The target was a Ner winged helix-turn-helix DNA-binding domain-containing protein from Rhodospirillales.

Target sequence: MDEASSPRQEDETTADWHPADVLAALKKRGLTLAGLSTSNGYHSTAAGKALKRQWPALERLIAEAIGRKPAEIWPSRYRAMPNASQPEYSDDRSA

Starting nanobody (VHH), numbered sequentially along the chain: EVQLVESGGGLVQAGGSLRLSCVASGIIASLNFMAWYRQPPGNERDWVATIYGDNLNYADSVKGRFTVSRDNAKNTLYLQMNSLEPEDTATYYCWDIRNEIWGQGTLVTVSS

Co-folded model of the target and the binder:
Amino acid sequence: MDEASSPRQEDETTADWHPADVLAALKKRGLTLAGLSTSNGYHSTAAGKALKRQWPALERLIAEAIGRKPAEIWPSRYRAMPNASQPEYSDDRSA
Amino acid sequence: EVQLVESGGGLVQAGGSLRLSCVASGIIASLNFMAWYRQPPGNERDWVATIYGDNLNYADSVKGRFTVSRDNAKNTLYLQMNSLEPEDTATYYCWDIRNEIWGQGTLVTVSS
Repeated sequence: MDEASSPRQEDETTADWHPADVLAALKKRGLTLAGLSTSNGYHSTAAGKALKRQWPALERLIAEAIGRKPAEIWPSRYRAMPNASQPEYSDDRSA
Repeated sequence: EVQLVESGGGLVQAGGSLRLSCVASGIIASLNFMAWYRQPPGNERDWVATIYGDNLNYADSVKGRFTVSRDNAKNTLYLQMNSLEPEDTATYYCWDIRNEIWGQGTLVTVSS
């Protein structure tokens, strides 16, 4: 799906983490994008796709693994959707 | 809430072995998404090992000497530490990745 990520610049985007910095943070914790993806029931490429385009469920999993909030890693994605990402049921363990 | 309690630390001579335990308790505890870290005296916390689903990874400095295992019936994560060296001296912490909870730590001192 070709989502136009460039238009998000209107939201006064601050510096999202560079994808290499996300990978380094995961590696320092003994994690890979593929392992994070498949361990949560996704295709091995899912977390990598979440680095490139909005995917709230995968963003949350990546952020959890790093010990950060998704908005800290991708400010531009979360400032633009203040109410669109209500607590989701995609994570059954949030109770 | 999830709570983590480490134990099994103590004094051991170089070349010896210890097994650390991390007991998880609370509303929902999952041993499939856990890590061990250590903080040597006067230093920052360093990563030791991670279980993430079916993925199990170790820091290079401990590969072949340390083994992570778990007992789901007891909600306990283990760190078996063999061939201990003085450089392994640290406070060891378990960390629940999903709940973002640290344990209190257990001190391991390796003397030569």

All structures and outcomes here were computed predictions, and no affinity was measured.

Trial 1. Relative to the starting design, the first incumbent, I97R weakened the predicted association with the target. Ile97, in the binder's CDR3, had only grazed target Glu64 and Ala65. Arginine might in principle have paired with the glutamate, but the variant had no reliable pose, so it was unclear whether its charge or its length was the problem. The mutation was dropped.

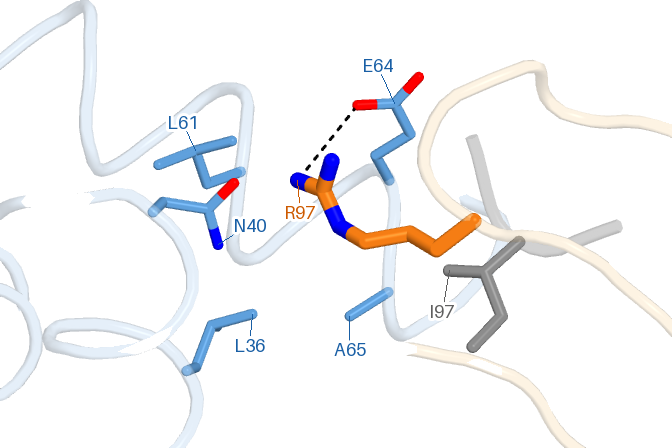
I97R beside target Leu61, Glu64 and Ala65, with the old side chain in gray, the new one in orange and target residues in blue. Only one of the repeated predictions is pictured each time, with dashes for its possible hydrogen bonds; the discussion ignores those that don't recur across predictions.

Trial 2. Following N57H, predicted binding was reduced. Asn57 in CDR2 had rested against target Gly30 and hydrogen-bonded to its backbone. With histidine the binder could not be placed with confidence. Histidine can also form hydrogen bonds, but its larger, rigid ring may not have met that backbone at the angle the amide did. Asn57 stayed.

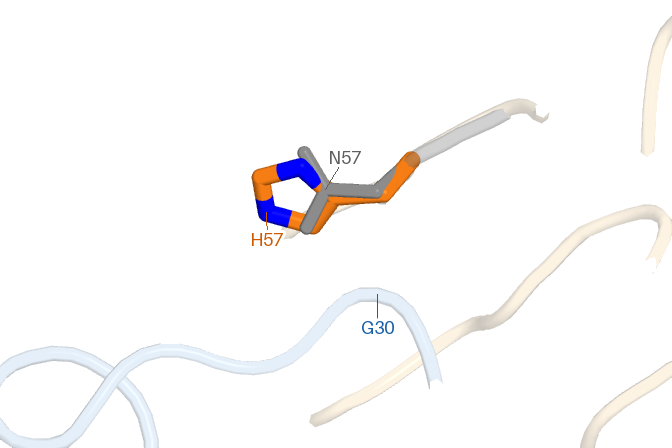
N57H laid onto the incumbent's pose, beside target Gly30.

Trial 3. The call for T50I was that predicted binding was down. Thr50 in CDR2 had hydrogen-bonded to the backbone of target Arg29 and touched target Leu31, whereas the variant had no dependable pose. Isoleucine kept the branched shape but lacked the hydroxyl and added bulk, which suggested that this spot needed a small polar residue. Thr50 was retained.

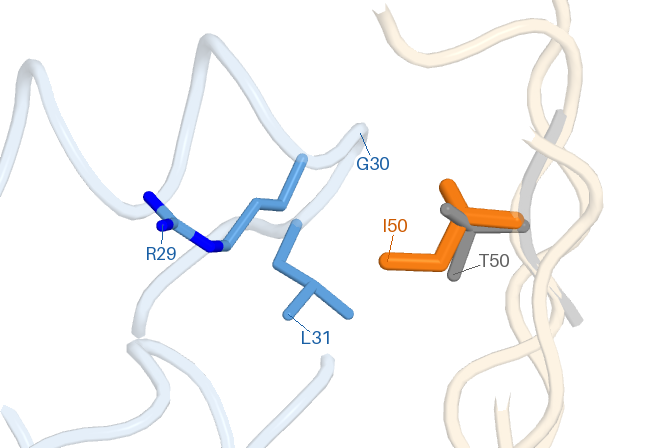
T50I laid onto the incumbent's pose, with target Arg29, Gly30 and Leu31.

Trial 4. N57D+R98S+E100L likely made a poorer binder than the incumbent, by prediction. In CDR2, Asn57 had bonded to the backbone of target Gly30. In CDR3, Arg98 had made a hydrogen bond to target Asn40 and a salt bridge to target Glu64, while Glu100 lay at the fringe. No trustworthy pose emerged. Aspartate lacks the amide's hydrogen-bond donor and serine cannot form a salt bridge, so either could have contributed. All three mutations were discarded.

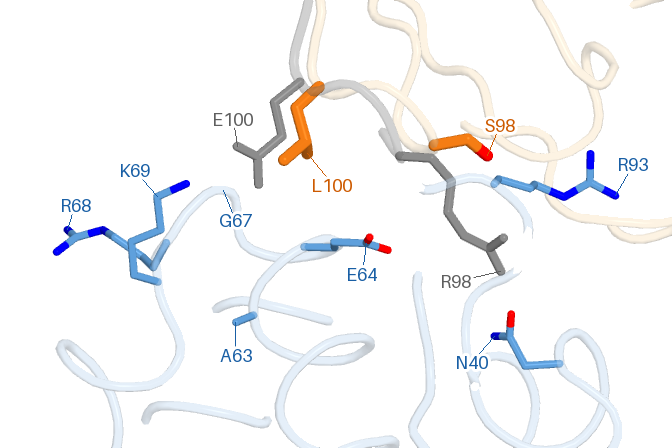
R98S and E100L laid onto the incumbent's pose, near target Asn40, Glu64, Gly67 and Lys69.

Trial 5. With Y52R+W95R applied, binding was expected to be reduced. Tyr52 in CDR2 had lain against target Leu31, Leu36 and Ser39 and hydrogen-bonded to Ser39 and Asn40, and Trp95 in CDR3 had covered target Gly67. The variant's placement was uncertain. Exchanging two aromatic rings for charged, flexible chains plausibly cost nonpolar packing, though neither mutation was tested alone. The incumbent stood.

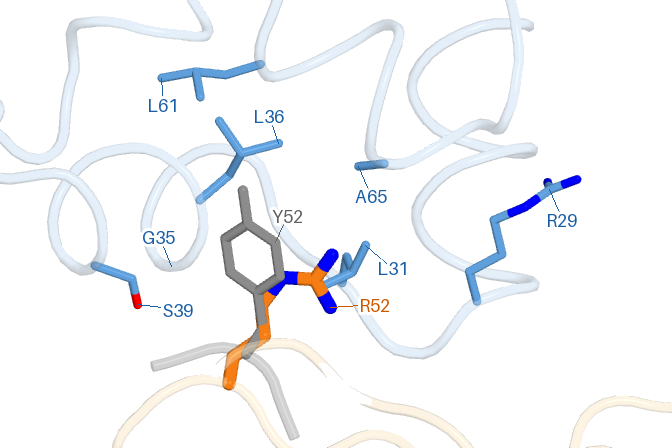
Y52R laid onto the incumbent's pose, among target Leu31, Leu36, Ser39 and Leu61.

Trial 6. Relative to the incumbent, D54N did not appreciably alter the modelled association. This CDR2 position only brushed target Ser39 with either side chain, and elsewhere binder Arg98 gained packing against target Glu64. The negative charge at position 54 seemed to matter little in this pose. The mutation was not carried forward.

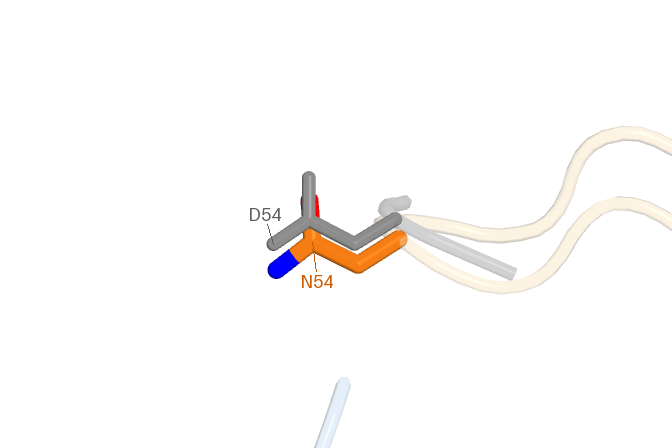
D54N, with the old binder laid onto the new pose and no target residue close enough to draw.

Trial 7. Following I28Y+T50P+Y52F, computed binding was reduced. Ile28 in CDR1 had made no steady contact, but Thr50 had hydrogen-bonded to the backbone of target Arg29, and Tyr52 to target Asn40. The variant gave no convincing pose. Both CDR2 mutations removed a hydroxyl, and proline may also have distorted the strand, but these effects could not be separated. None was kept.

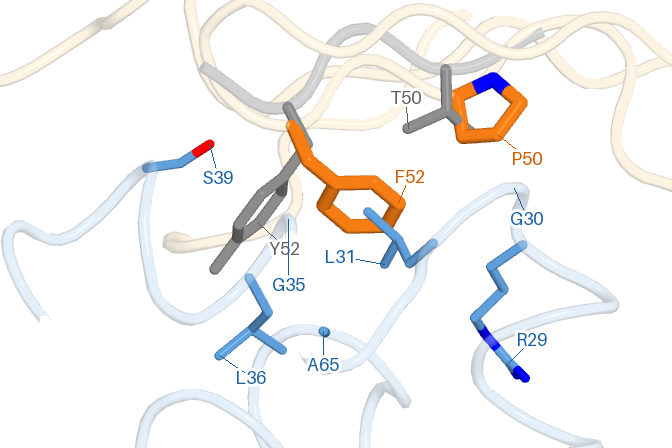
T50P and Y52F laid onto the incumbent's pose, with target Arg29, Leu31, Leu36 and Ser39.

Trial 8. For R98N, the call was that modelled binding was down. Binder Arg98 had linked target Asn40 and Glu64 through a hydrogen bond and a salt bridge, and without it the complex was poorly defined. Asparagine is shorter and uncharged, so the starting pose probably relied on arginine's reach or charge, in keeping with the serine variant in trial 4. Arg98 remained.

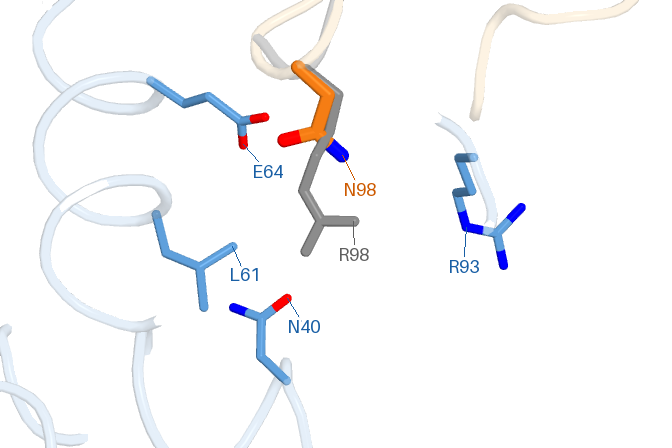
R98N laid onto the incumbent's pose, near target Asn40, Leu61 and Glu64.

Trial 9. N55Y+I97L gave what was predicted to be a poorer binder than the incumbent. Asn55 in CDR2 had hydrogen-bonded to target Ser39 and the backbone of target Gly35, while binder Ile97 had made only glancing contact. Tyrosine replaced a compact amide with a large ring, and leucine reshaped a nonpolar side chain. Without a reliable new pose, the loss could not be assigned to either, and both were dropped.

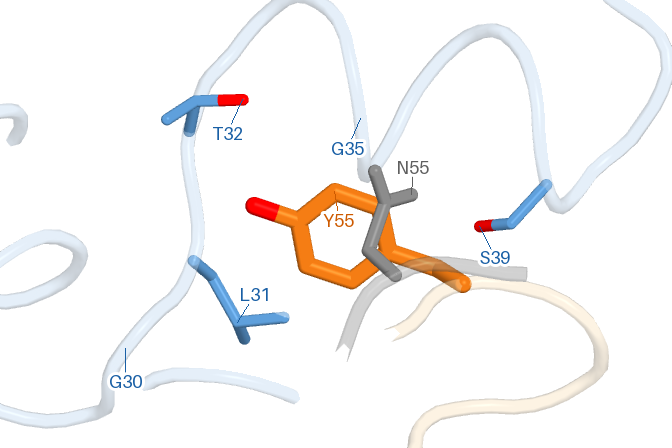
N55Y beside target Leu31, Thr32, Gly35 and Ser39.

Trial 10. With N55Y+N57L+I97T applied, predicted binding was reduced. Both CDR2 asparagines had hydrogen-bonded to target backbone, Asn55 at Gly35 and Asn57 at Gly30, and a leucine side chain could form no such bond. Threonine put a smaller, polar group at binder position 97. The pose was again uncertain. Tyr55 was shared with trial 9 but isolated in neither, and the starting design remained the incumbent.

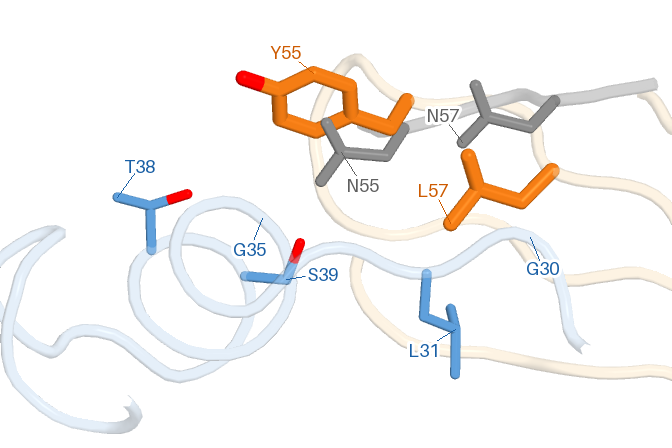
N55Y and N57L near target Gly30, Leu31, Gly35 and Ser39.

Trial 11. Relative to the incumbent, G53R+N55F+I97Q greatly strengthened the predicted association, and the variant became the new incumbent. In CDR2, Gly53 had scarcely reached target Ser39, whereas Arg53 lay along target Ser39 and Asn40 and hydrogen-bonded to the latter. Phe55 gave up the asparagine's hydrogen bonds and settled against target Leu31, Thr32 and Gly35, where glycine's lack of a side chain plausibly left room for a flat ring. In CDR3, Gln97 replaced the isoleucine's faint contacts with packing against target Arg29 and a hydrogen bond to its backbone.

The pose also shifted. Binder Phe33 gained contact with target Leu31 and Ala65, and binder Asp54 bonded to target Ser39. Framework Trp47 lost its packing against target Lys28 and its bond to the Arg29 backbone, and binder Asn57 no longer rested on target Gly30. The gain belonged to the three mutations together.

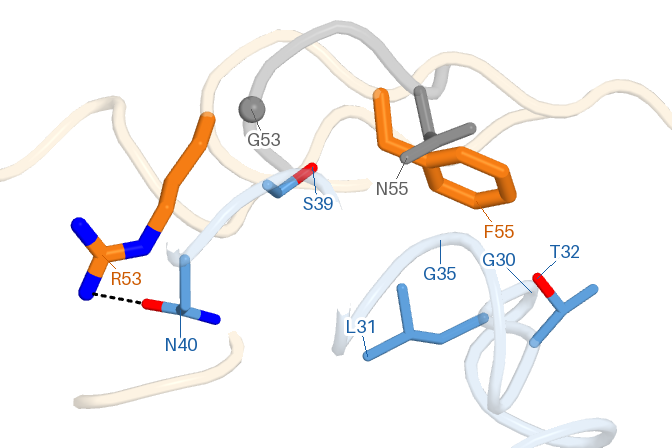
G53R and N55F with target Leu31, Thr32, Gly35, Ser39 and Asn40.

Trial 12. Following F55R, modelled binding was sharply reduced. The binder's phenyl ring had covered target Leu31, Thr32 and Gly35, and with arginine no credible pose was found. This single mutation showed how much the incumbent depended on position 55, probably because a largely nonpolar patch offered little compensation for burying a charge. Phe55 was kept.

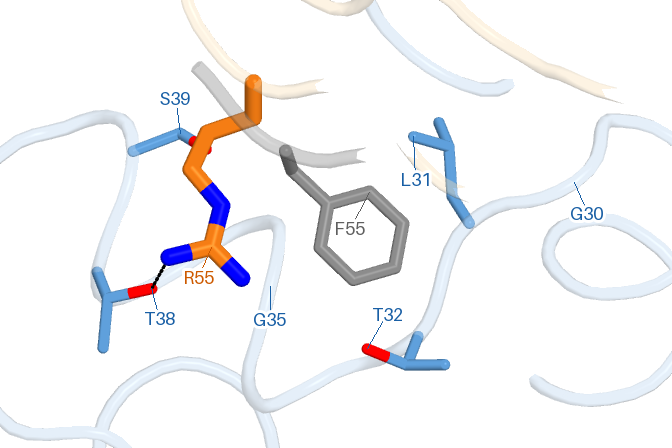
F55R beside target Leu31, Thr32, Gly35 and Ser39.

Trial 13. The call for I28T+R53K was that computed binding was up, and both mutations were carried forward. Position 28 in CDR1 had no steady target contact before or after. Lys53 kept the arginine's contact with target Ser39 and its hydrogen bond to target Asn40, but no longer packed against Asn40. Binder Gln97 exchanged its packing and backbone bond at target Arg29 for a hydrogen bond to that residue's side chain. Lysine evidently sufficed at position 53, but the contacts did not clearly explain the gain.

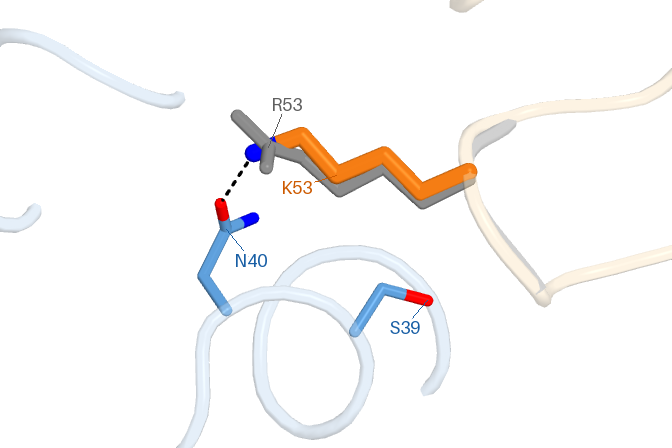
R53K beside target Ser39 and Asn40.

Trial 14. D54N+Q97M likely made a far poorer binder than the incumbent, as modelled. Binder position 54 only skimmed target Ser39 in both models. Gln97 had hydrogen-bonded to target Arg29 and touched target Ala65, while Met97 merely leaned on Arg29. Binder Phe33 moved from target Leu31 and Ala65 to Glu64, and binder Lys53 lost its packing against target Ser39. New contacts with target Arg29, packing from binder Trp95 and a salt bridge from binder Glu100, did not compensate. Loss of the glutamine amide seemed the likelier cause, since D54N alone had been neutral, albeit in the earlier pose. Neither mutation was kept.

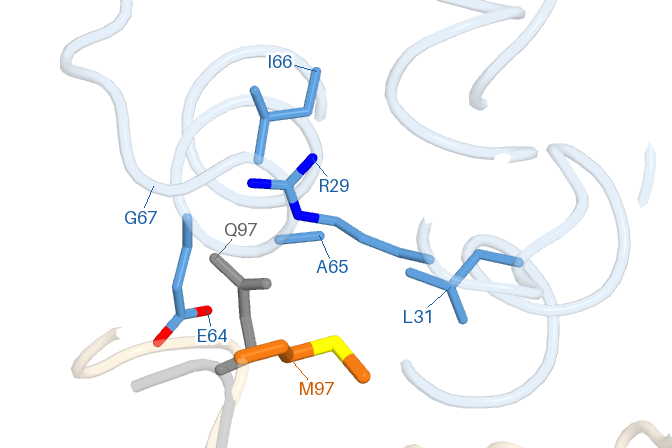
Q97M among target Arg29, Leu31, Glu64 and Ala65.

Trial 15. With N32P applied, binding was expected to be enhanced, and this variant became the incumbent. Neither asparagine nor proline at this CDR1 position made lasting contact with the target, so the contacts did not explain the result. Proline restricts the backbone and might have steadied the loop next to binder Phe33, but that remained conjecture.

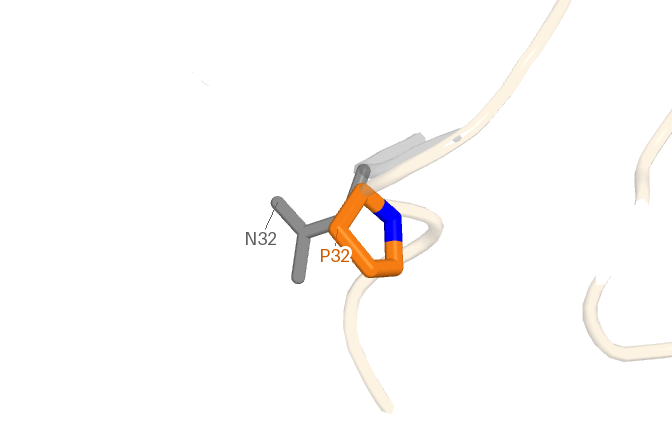
N32P, with no target residue close enough to draw.

Trial 16. Relative to the incumbent, L31N+Q97I+E100R greatly weakened the computed association. Binder position 31 in CDR1 had no steady contact either way, and position 100 only grazed target Gly67. Ile97 touched target Arg29 but lost the glutamine's hydrogen bond to it and the contact with target Ala65. Binder Phe33 also came away from target Arg29, and binder Phe55 from target Thr32. As in trial 14, a nonpolar residue at 97 accompanied a large loss, although the other mutations, one a charge reversal, could have contributed. The set was rejected.

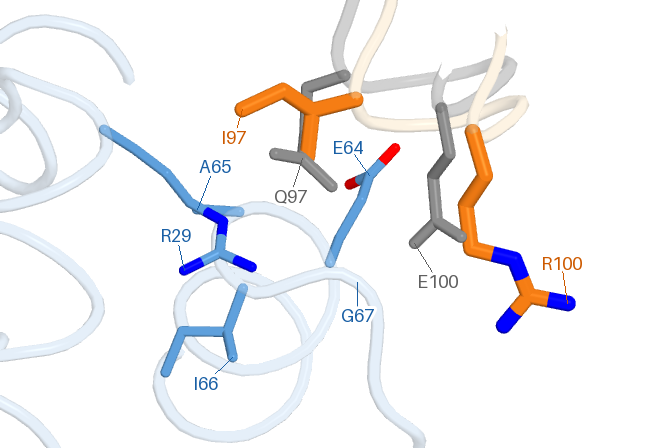
Q97I and E100R near target Arg29, Glu64, Ala65 and Gly67.

Trial 17. Following F33G+D54P+F55L, predicted binding was greatly reduced. Phe33 in CDR1 had nestled among target Arg29, Leu31 and Ala65. In CDR2, Asp54 had hydrogen-bonded to target Ser39 in this incumbent, and Phe55 had covered the patch around target Gly35. The variant could not be positioned reliably. It lacked two rings and a hydrogen-bond acceptor and had altered backbone flexibility, any of which might have mattered. The incumbent was unchanged.

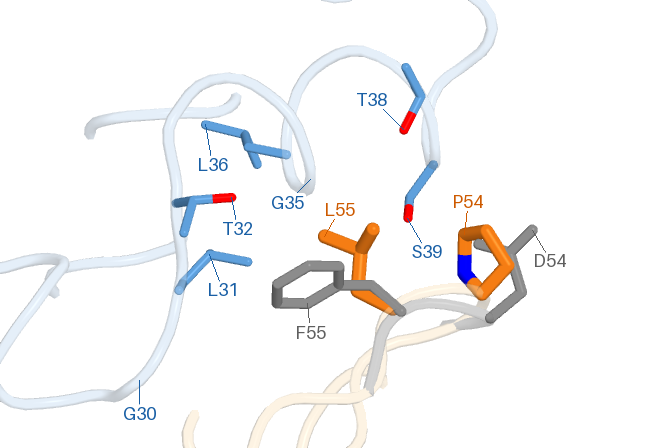
D54P and F55L laid onto the incumbent's pose, with target Leu31, Thr32, Gly35 and Ser39.

Trial 18. For Y52N+N57L+E100Q, the call was that predicted binding was far down. Binder Tyr52 had packed against target Leu31, Leu36 and Ser39 and bonded to Asn40, binder Asn57 had held the backbone of target Gly30, and binder Glu100 had been peripheral. No well-defined complex resulted. Asparagine was probably too small to stand in for the ring, and leucine could not supply the amide's bond, though their shares of the loss were unknown. All three mutations were dropped.

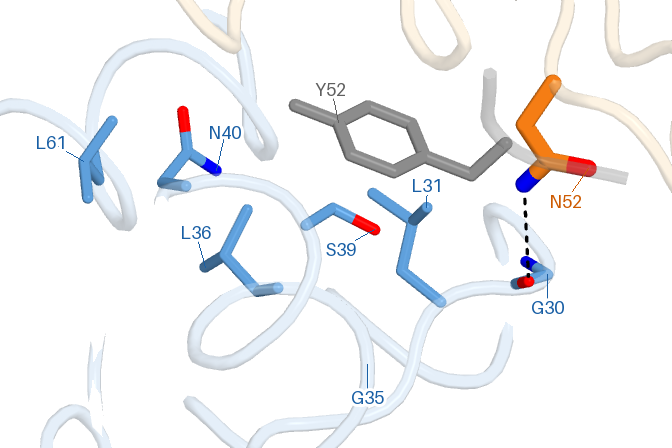
Y52N among target Leu31, Leu36, Ser39 and Asn40.

Trial 19. F55Y+E100G gave a variant expected to bind more poorly than the incumbent. Tyr55 still lay against target Leu31 and Gly35 but lost Thr32, and Gly100 gave up a faint contact with target Gly67. The added hydroxyl may have fitted the patch poorly, consistent with trials 9 and 10, but glycine could also have loosened CDR3. Neither mutation was adopted.

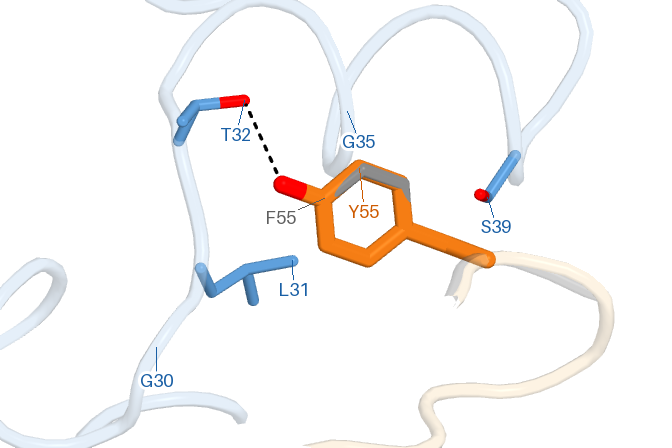
F55Y, with the old binder laid onto the new pose, beside target Leu31, Thr32 and Gly35.

The best design overall was the incumbent from trial 15, which differed from the start by I28T+N32P+G53K+N55F+I97Q. It was predicted to bind far better than the starting design, and its interface was modelled with confidence.

Final sequence: EVQLVESGGGLVQAGGSLRLSCVASGITASLPFMAWYRQPPGNERDWVATIYKDFLNYADSVKGRFTVSRDNAKNTLYLQMNSLEPEDTATYYCWDQRNEIWGQGTLVTVSS

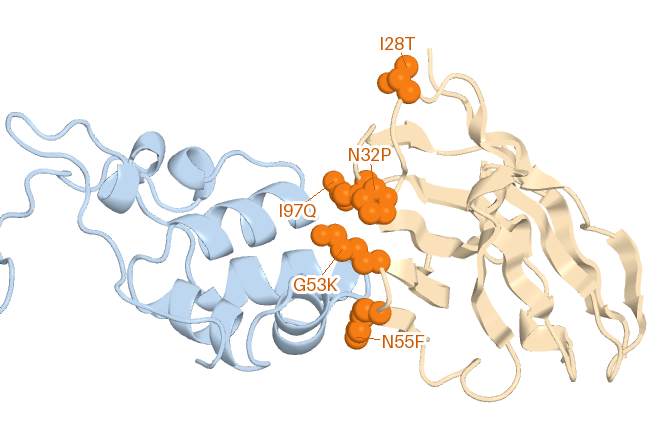
The whole final complex, with the target in pale blue, the binder in pale orange and side chains that differ from the start as orange spheres.

The predictions favored a binder that gathered aromatic rings around target Leu31. Binder Phe33 also reached target Arg29 and Ala65, binder Tyr52 reached target Leu36, Ser39 and Asn40, and binder Phe55 covered target Thr32 and Gly35. Around that core they favored hydrogen-bonding side chains, with binder Tyr37, Thr50 and Asn57 meeting the target backbone at Lys28, Arg29 and Gly30, respectively. A long, basic residue at binder position 53 suited target Asn40, and glutamine at 97 suited target Arg29. Proline at binder position 32 helped without steady target contact, while binder Arg98 mattered in the starting pose but was not among the final contacts.

The clearest things to avoid were arginine at binder position 55 and, in the starting pose, isoleucine at 50, histidine at 57, arginine at 97 and asparagine at 98. On the less direct evidence of combined mutations, the predictions also disfavored removing the rings at 33 or 52, placing tyrosine at 55, or replacing Gln97 with a nonpolar side chain.